Client: The target is a response regulator from Flavobacteriaceae, possibly just one domain: MKPLRNIVLVDDSEVDLFIIKQVVEQFDETIRVVDFSSPVTALEYLKISLHPNNLNHLTRPNVLILDYDMPQCNGFEFLDRLKELEFLDVKGLKIYMLTSAINLIDVNKAKANFYCLDYLSKPLTVEDLHNISIDSRPFLKEYDYQENDINLDVYRREA

The starting design is a 65-residue minibinder: MKRSSKEIQELMAAYKELIKSKDPEEFEFFLEELEELMESPDEDDEEAIERILESAEIIFDELFN

Computed backbone of the complex, before any changes:
Amino acid sequence: MKPLRNIVLVDDSEVDLFIIKQVVEQFDETIRVVDFSSPVTALEYLKISLHPNNLNHLTRPNVLILDYDMPQCNGFEFLDRLKELEFLDVKGLKIYMLTSAINLIDVNKAKANFYCLDYLSKPLTVEDLHNISIDSRPFLKEYDYQENDINLDVYRREA
Amino acid sequence: MKRSSKEIQELMAAYKELIKSKDPEEFEFFLEELEELMESPDEDDEEAIERILESAEIIFDELFN
Repeated sequence: MKPLRNIVLVDDSEVDLFIIKQVVEQFDETIRVVDFSSPVTALEYLKISLHPNNLNHLTRPNVLILDYDMPQCNGFEFLDRLKELEFLDVKGLKIYMLTSAINLIDVNKAKANFYCLDYLSKPLTVEDLHNISIDSRPFLKEYDYQENDINLDVYRREA
Repeated sequence: MKRSSKEIQELMAAYKELIKSKDPEEFEFFLEELEELMESPDEDDEEAIERILESAEIIFDELFN
């Protein structure tokens, strides 16, 4: 299965959603993108699309790009709500947080949140999408709590 | 969610067409227009214009360099 074929975007900025969609299209126009300006609506969509009974690989997302800077429901709060939906099948989902101010991310909360694979600065780039596409890290959070080598090097992105 | 101004919607539509056409001369003209708008931006549009400009500069470099 393609590692980057179906992206869900959650961001309360119309302009940022637009920009991200253009960058994705430039990277690979075959990638499906479903975008939401409302965290509530996004969660309702994920209840359906990530339901264990959804066997349709075309509608099941494999990447979530989540805006940290949502005032009504920031990115960590969104992930908490997603985690409360224990019936969801998230094993094939890679989650990335996107922020305009990466230096303001709470390092302790980032270390405690092992659902998110990486923290990226806006604007999203084609290079970011390339790195996401080759990211082979398993979704480890349910089994690998005892591993001590969690790398949270989010403040030193490759130049 | 508050809807973007008509000017911002026009800029986004123009940017989308430039990414499709990949015409470097038209793309440079668009960047110059965005830079000029940033000299005296409408207060309500300033952040949006800045984000479009940042993205367009990066995409221009990726397309033509």

Where do they meet?

Consultant: Mostly along a target helix bearing acidic Glu14 and Asp16, hydrophobic Val15, Phe18 and Ile19, and polar Gln22. Target Pro123, Thr125 and Val126 form a neighbouring patch. The binder covers this site with its N-terminal loop and helices 1 and 3. All structures and binding effects here are computed predictions, not measurements. Each round is compared with the parent sequence, the leading design at that point.

Client: What does p.Ile8Val do in helix 1?

Consultant: Predicted binding is about the same, so the parent stays. Either side chain only grazes target Val15, which may explain why losing a methyl group matters little. Binder Ile19 also loses its packing with target Gln22.

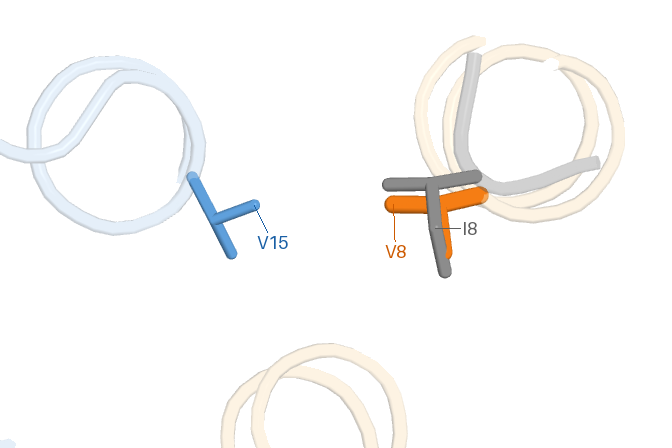
Binder p.Ile8Val near target Val15, with the old side chain gray, the new one orange and target residues blue. Throughout, dashed lines are the polar contacts of just the one model drawn; the text goes by what most predictions agree on, which may be fewer bonds.

Client: And p.Ser55Ala, in helix 3?

Consultant: It is predicted to bind far more weakly and is dropped. Binder Ser55 rests against target Ile19, while the alanine variant cannot be placed reliably. Only a hydroxyl is removed, and that contact alone doesn't explain so large a loss.

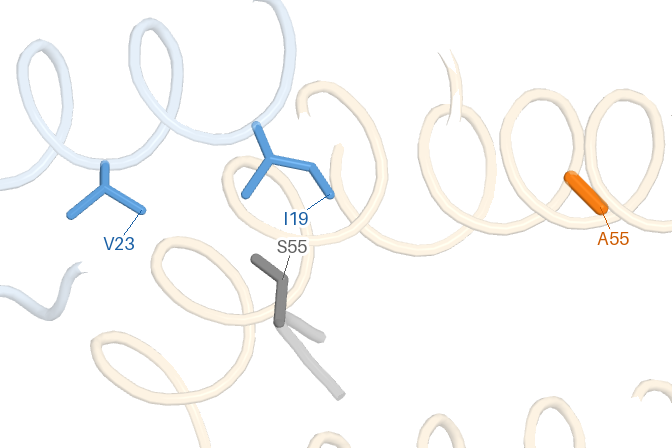
Binder p.Ser55Ala overlaid on the parent's pose, near target Ile19 and Val23.

Client: What about p.Ile19Glu, p.Arg51Ala and p.Leu63Ile together?

Consultant: The variant is far inferior by the score and is discarded, with no dependable binding geometry. In the parent, helix 1's Ile19 meets target Gln22; on helix 3, Arg51 forms a salt bridge with target Asp16 and Leu63 skims target Gln26. Losing the bridge could hurt, but no substitution is isolated.

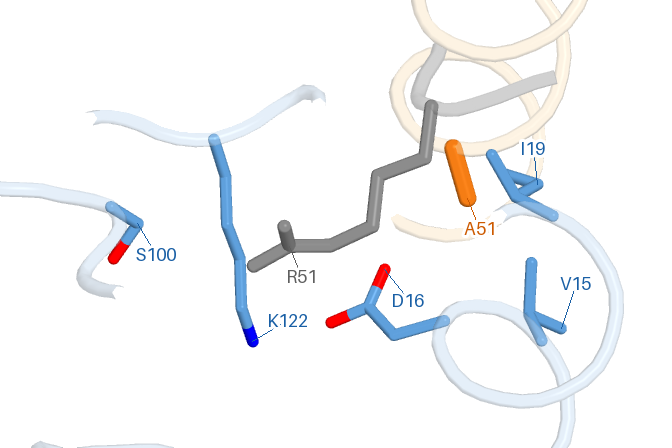
Binder p.Arg51Ala overlaid on the parent's pose, near target Asp16 and Lys122.

Client: How do p.Arg3Ile, p.Ser4Ala and p.Met12Ala fare?

Consultant: They are predicted to bind much worse and are rejected. In the parent's N-terminal loop, Arg3 brushes target Glu14 and Ser4 hydrogen-bonds to it, while helix 1's Met12 covers target Val15 and Phe18. The variant's placement is uncertain; removing a hydroxyl and hydrophobic bulk could both contribute.

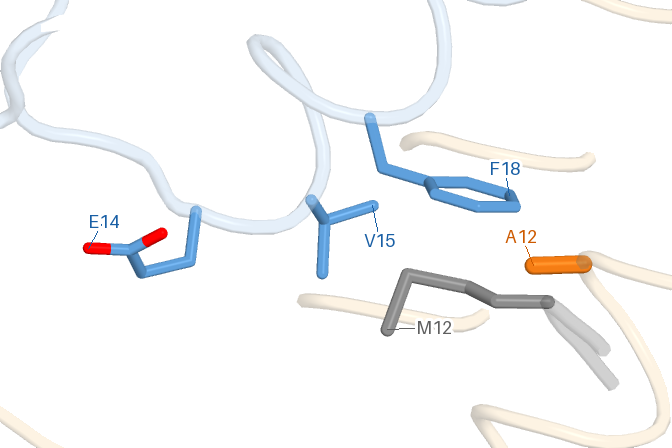
Binder p.Met12Ala near target Glu14, Val15 and Phe18.

Client: What happens with p.Arg51Lys?

Consultant: This is predicted to bind far more tightly and becomes the parent sequence. Arginine pairs with target Asp16 but lies near the similarly charged target Lys122. Lysine keeps the salt bridge, sheds that close approach and leans on target Val15, so it probably positions the charge better. Binder Gln9 gains a hydrogen bond to target Glu14 and binder Ala48 reaches target Val15, though binder Ile19 loosens from target Gln22.

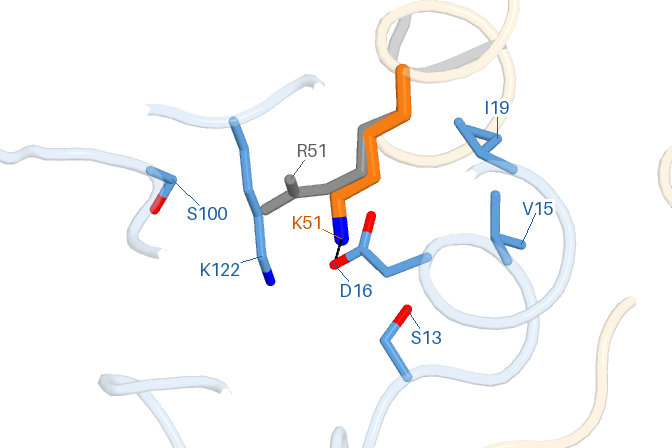
Binder p.Arg51Lys among target Val15, Asp16 and Lys122.

Client: And p.Met1Ser, at the N-terminus?

Consultant: The score is essentially level, and the parent stands. Binder Met1 lies against target Ser37, whereas serine makes no lasting contact. That peripheral packing seems dispensable.

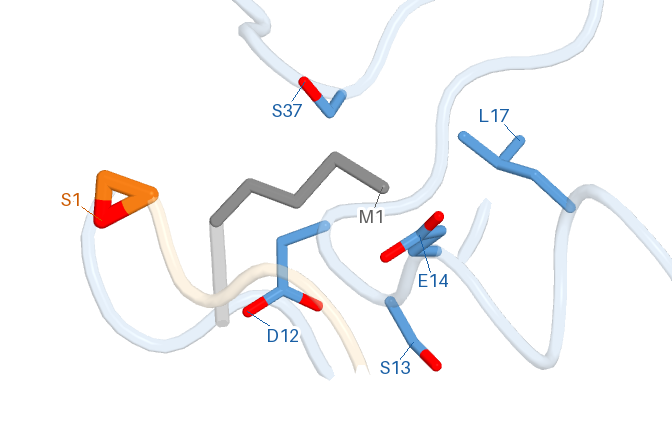
Binder p.Met1Ser near target Asp12, Glu14 and Ser37.

Client: What comes of p.Ile8Val, p.Ile19Leu and p.Ile59Arg?

Consultant: The combination is predicted to bind worse and is set aside. Binder Val8 still grazes target Val15, Leu19 settles against target Gln22, and helix 3's Arg59 presses on target Val23, which isoleucine only skimmed. Binder Lys51 gains a hydrogen bond to target Ser13, but binder Gln9, Ala48 and Leu63 lose their holds on target Glu14, Val15 and Gln26, respectively. A charge beside hydrophobic Val23 may be costly, though it isn't tested alone.

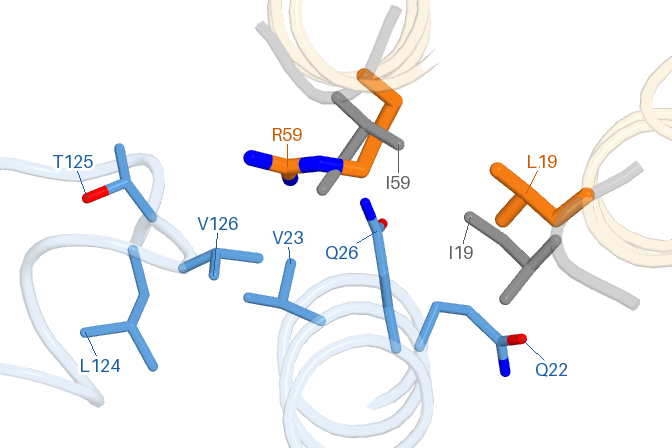
Binder p.Ile59Arg and p.Ile19Leu near target Gln22, Val23 and Gln26.

Client: How about p.Met1Ser, p.Ser4Pro and p.Ile52Leu?

Consultant: This set is superior by the score, and all three carry forward. Binder Ser1 again lets go of target Ser37. Pro4 trades serine's hydrogen bonds to target Glu14 for packing, and may stiffen the loop. On helix 3, Leu52 nestles against target Phe18 and Ile19, where isoleucine only brushed Val15 and Ile19. Binder Gln9 loses its bond to target Glu14, and Met12 its contact with target Val15. Fuller hydrophobic packing plausibly helps, but the credit can't be divided.

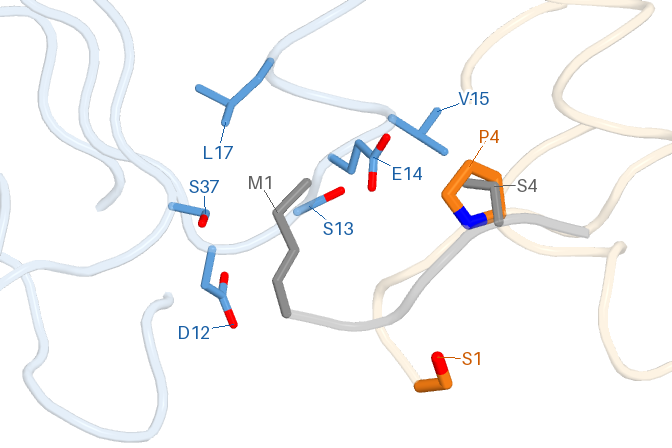
Binder p.Ser4Pro and p.Met1Ser near target Glu14, Val15 and Ser37.

Client: What of p.Arg3Tyr, p.Lys16Asn and p.Lys51Phe?

Consultant: Much weaker binding is predicted, so none is kept, and no credible complex emerges. Binder Arg3 has little contact with target Glu14, but helix 1's Lys16 stretches over target Phe18 and Gln22. Asparagine is shorter, and phenylalanine at 51 cannot form the salt bridge with target Asp16. Either could matter.

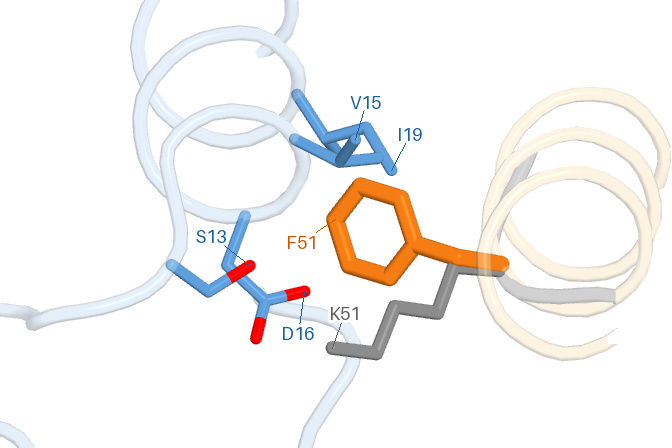
Binder p.Lys51Phe overlaid on the parent's pose, near target Val15 and Asp16.

Client: And p.Ala48Val, in helix 3?

Consultant: It is far inferior by the score, leaving the parent in place. Both residues contact target Val15. Binder Pro4 loses target Glu14, while binder Glu62 gains a hydrogen bond to target Glu127's backbone. Valine's branching near the backbone may shift the fit, but the contacts don't account for the size of the drop.

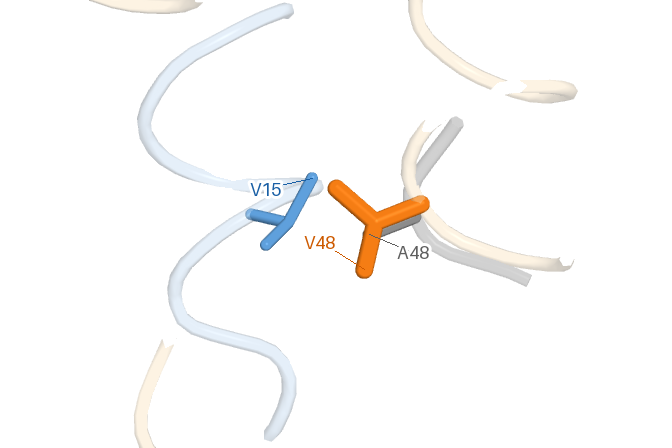
Binder p.Ala48Val beside target Val15.

Client: What do p.Ile19Leu, p.Lys20Asn and p.Leu63Phe give?

Consultant: Predicted binding hardly changes, so they aren't adopted. Binder Leu19 fits against target Gln22 and Gln26, with a backbone hydrogen bond to the latter. Neighbouring Asn20 grazes target Gln26 instead of Glu25, and Phe63 retains leucine's contact with Gln26. Binder Lys51 and Glu62 gain hydrogen bonds to target Ser13 and Glu127, but binder Tyr15 and Ala48 pull away from target Phe18 and Val15. Gains and losses may cancel.

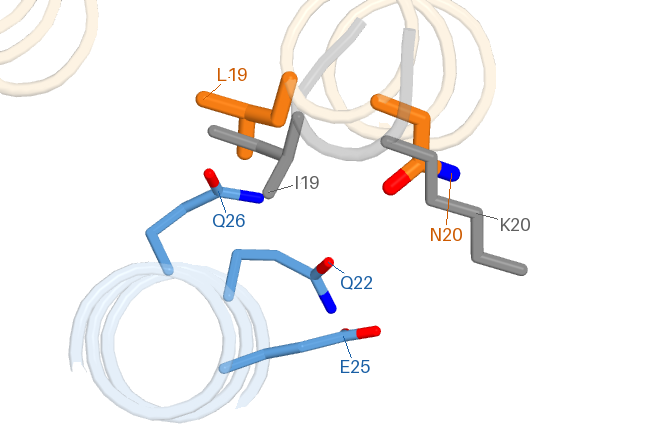
Binder p.Ile19Leu and p.Lys20Asn near target Gln22, Glu25 and Gln26.

Client: And p.Lys2Glu, p.Met12Ile and p.Leu52Ile?

Consultant: That variant is predicted to bind far worse and is discarded; its position on the target is unresolved. The loop's Lys2 sits loosely by target Asp12 and Glu14, which could repel a glutamate. Binder Met12 and Leu52 both contact target Phe18, and isoleucine's shape may suit it less. The effects can't be separated here.

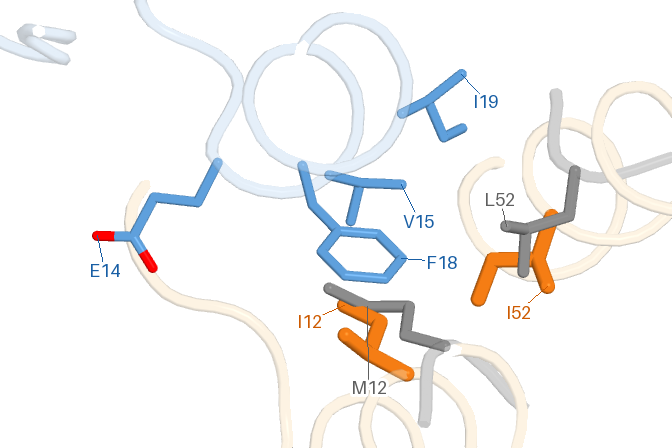
Binder p.Met12Ile and p.Leu52Ile near target Val15, Phe18 and Ile19.

Client: What does p.Lys51Gly do?

Consultant: It is predicted to bind more weakly, so lysine stays. The salt bridge to target Asp16 and the packing with Val15 disappear, leaving a faint contact with target Ile19, from which binder Ser55 also slips. This suggests that lysine's charge and reach are useful, although glycine may also loosen the helix.

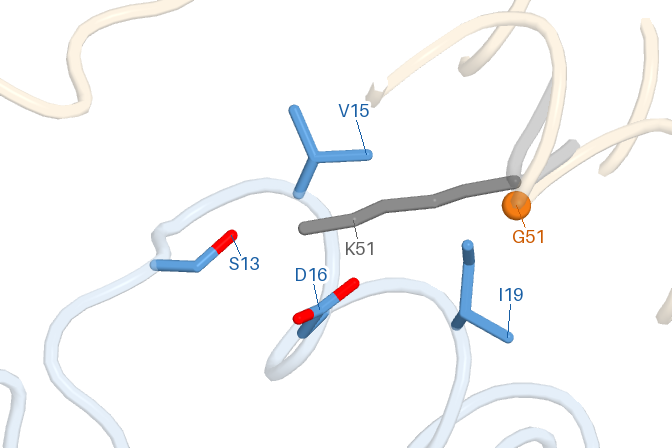
Binder p.Lys51Gly near target Val15, Asp16 and Ile19.

Client: And p.Ile19Leu by itself?

Consultant: It is predicted to bind better and joins the parent sequence. Isoleucine only skims target Gln22 and Gln26, while leucine lies snugly against both, and binder Lys51 gains a hydrogen bond to target Ser13. Branching farther from the backbone probably helps leucine reach the glutamines' methylene groups. Its partner substitutions may have masked this benefit in earlier rounds.

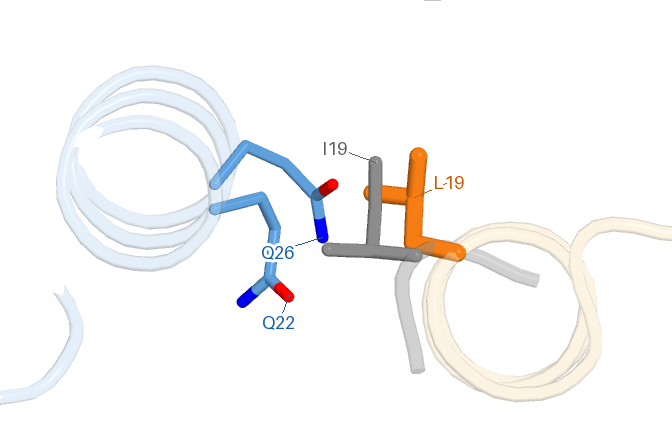
Binder p.Ile19Leu beside target Gln22 and Gln26.

Client: How do p.Arg3Pro, p.Ala48Asp and p.Ile58Ala compare?

Consultant: Together they are superior by the score and form the new parent. Binder Pro3, like arginine, just brushes target Glu14, and Asp48 keeps the contact with target Val15. On helix 3, Ala58 gives up most of isoleucine's packing with target Pro123 and Thr125, while binder Leu52 gains target Val15 and Glu62 gains target Thr125. The helix may seat better, but no single substitution can be credited. Since aspartate is tolerated at 48, size alone seems unlikely to explain valine's result.

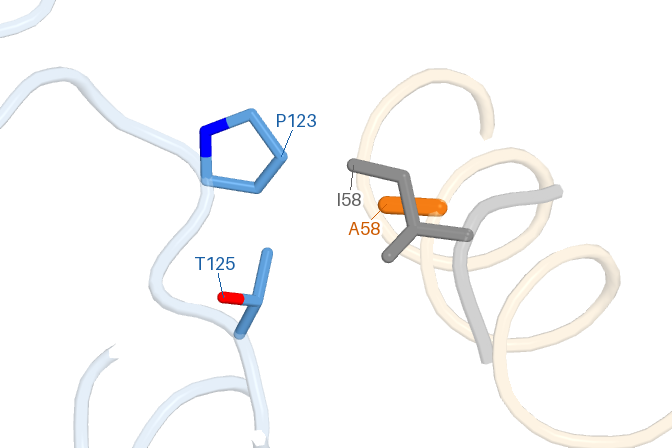
Binder p.Ile58Ala near target Pro123 and Thr125.

Client: What about p.Met12Asn, p.Glu54Met and p.Ser55Ile?

Consultant: Predicted binding is much worse, and they are dropped. The parent's Met12, Glu54 and Ser55, the latter two on helix 3, touch target Phe18, Pro123 and Ile19, respectively. The variant has no trustworthy placement. Polar asparagine may cover the aromatic ring poorly, and isoleucine may crowd position 55, though crowding cannot explain alanine's earlier loss there.

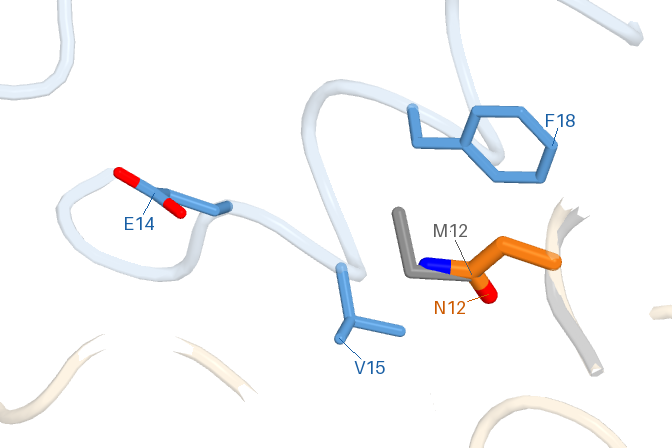
Binder p.Met12Asn overlaid on the parent's pose, near target Val15 and Phe18.

Client: And p.Met12Ile alone?

Consultant: It is predicted to bind far more weakly, so methionine remains. Isoleucine still meets target Phe18, and binder Tyr15 and Leu52 join it there. However, binder Pro4 loses target Val15, Lys16 loses target Gln22, and Leu19 loses its backbone hydrogen bond to target Gln26. Methionine's long, flexible chain may reach the ring without disturbing the surrounding fit.

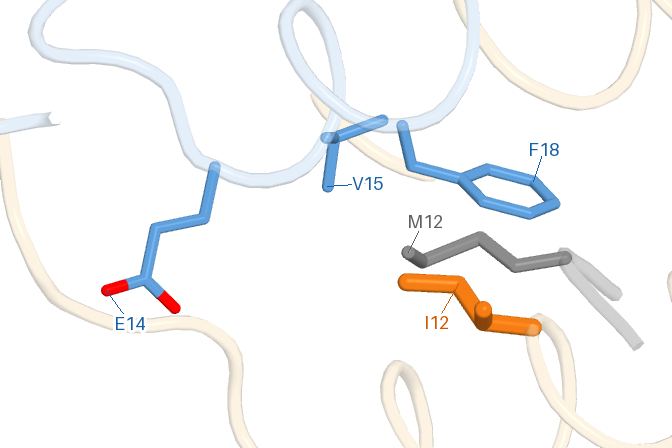
Binder p.Met12Ile near target Glu14, Val15 and Phe18.

Client: What follows from p.Met12Val, p.Lys22Ala and p.Ser55Glu?

Consultant: They are far inferior by the score and aren't retained. No convincing arrangement is found. Valine shortens the side chain facing target Phe18, alanine removes the loop lysine that hydrogen-bonds to target Gln26, and glutamate puts a charge where serine meets hydrophobic target Ile19. Any of these could contribute.

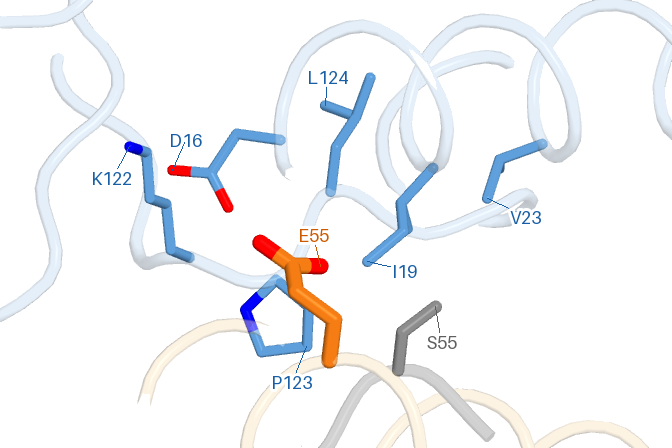
Binder p.Ser55Glu near target Asp16, Ile19 and Val23.

Client: And p.Ile59Leu?

Consultant: It comes out about even by the score, so the parent is unchanged. Binder Ile59 rests on target Val23, whereas leucine only grazes Val23, Gln26 and Val126, and binder Lys16 loses target Gln22. This position seems to tolerate either hydrophobic shape.

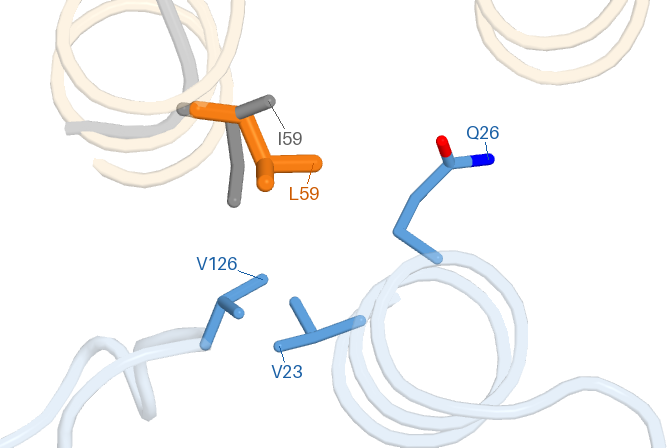
Binder p.Ile59Leu near target Val23, Gln26 and Val126.

Client: Which design leads overall?

Consultant: The one carrying p.Met1Ser, p.Arg3Pro, p.Ser4Pro, p.Ile19Leu, p.Ala48Asp, p.Arg51Lys, p.Ile52Leu and p.Ile58Ala. It is predicted to bind far more tightly than the starting design, with a confidently modelled interface.

Its sequence is: SKPPSKEIQELMAAYKELLKSKDPEEFEFFLEELEELMESPDEDDEEDIEKLLESAEAIFDELFN

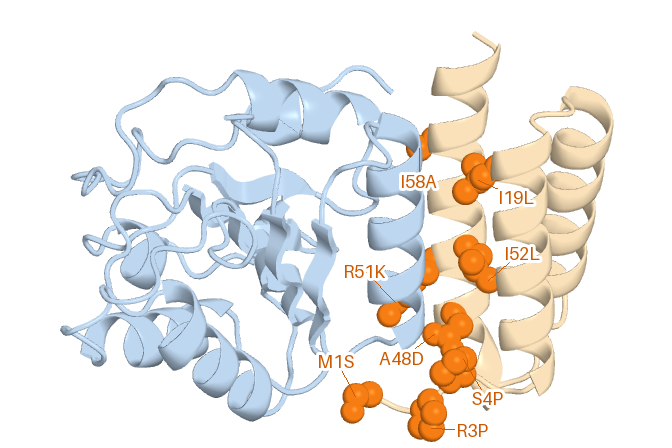
The whole final complex, with the target pale blue, the binder pale orange and side chains that differ from the start as orange spheres.

Client: What does this target want from a binder?

Consultant: The predictions favor close packing along its helix, anchored by a well-placed positive charge. Single substitutions support lysine at binder 51, pairing with target Asp16; methionine at 12, against target Phe18; serine at 55, against target Ile19; and leucine at 19, across target Gln22 and Gln26.

Less certainly, they favor binder Leu52 over target Val15 and Ile19, prolines in the N-terminal loop, Asp48 and Ala58, all adopted in combinations. Binder Lys16 and Lys22 meet target Gln22 and Gln26, and Glu54 and Glu62 hold the patch around target Thr125, though none is tested alone. Isoleucine or leucine suits binder 59, while positions 1 and 8 appear forgiving.

The predictions argue against removing the charge at binder 51, placing isoleucine at 12 or valine at 48, and replacing Ser55, even with alanine. Here, side-chain shape appears to matter more than simply adding hydrophobicity.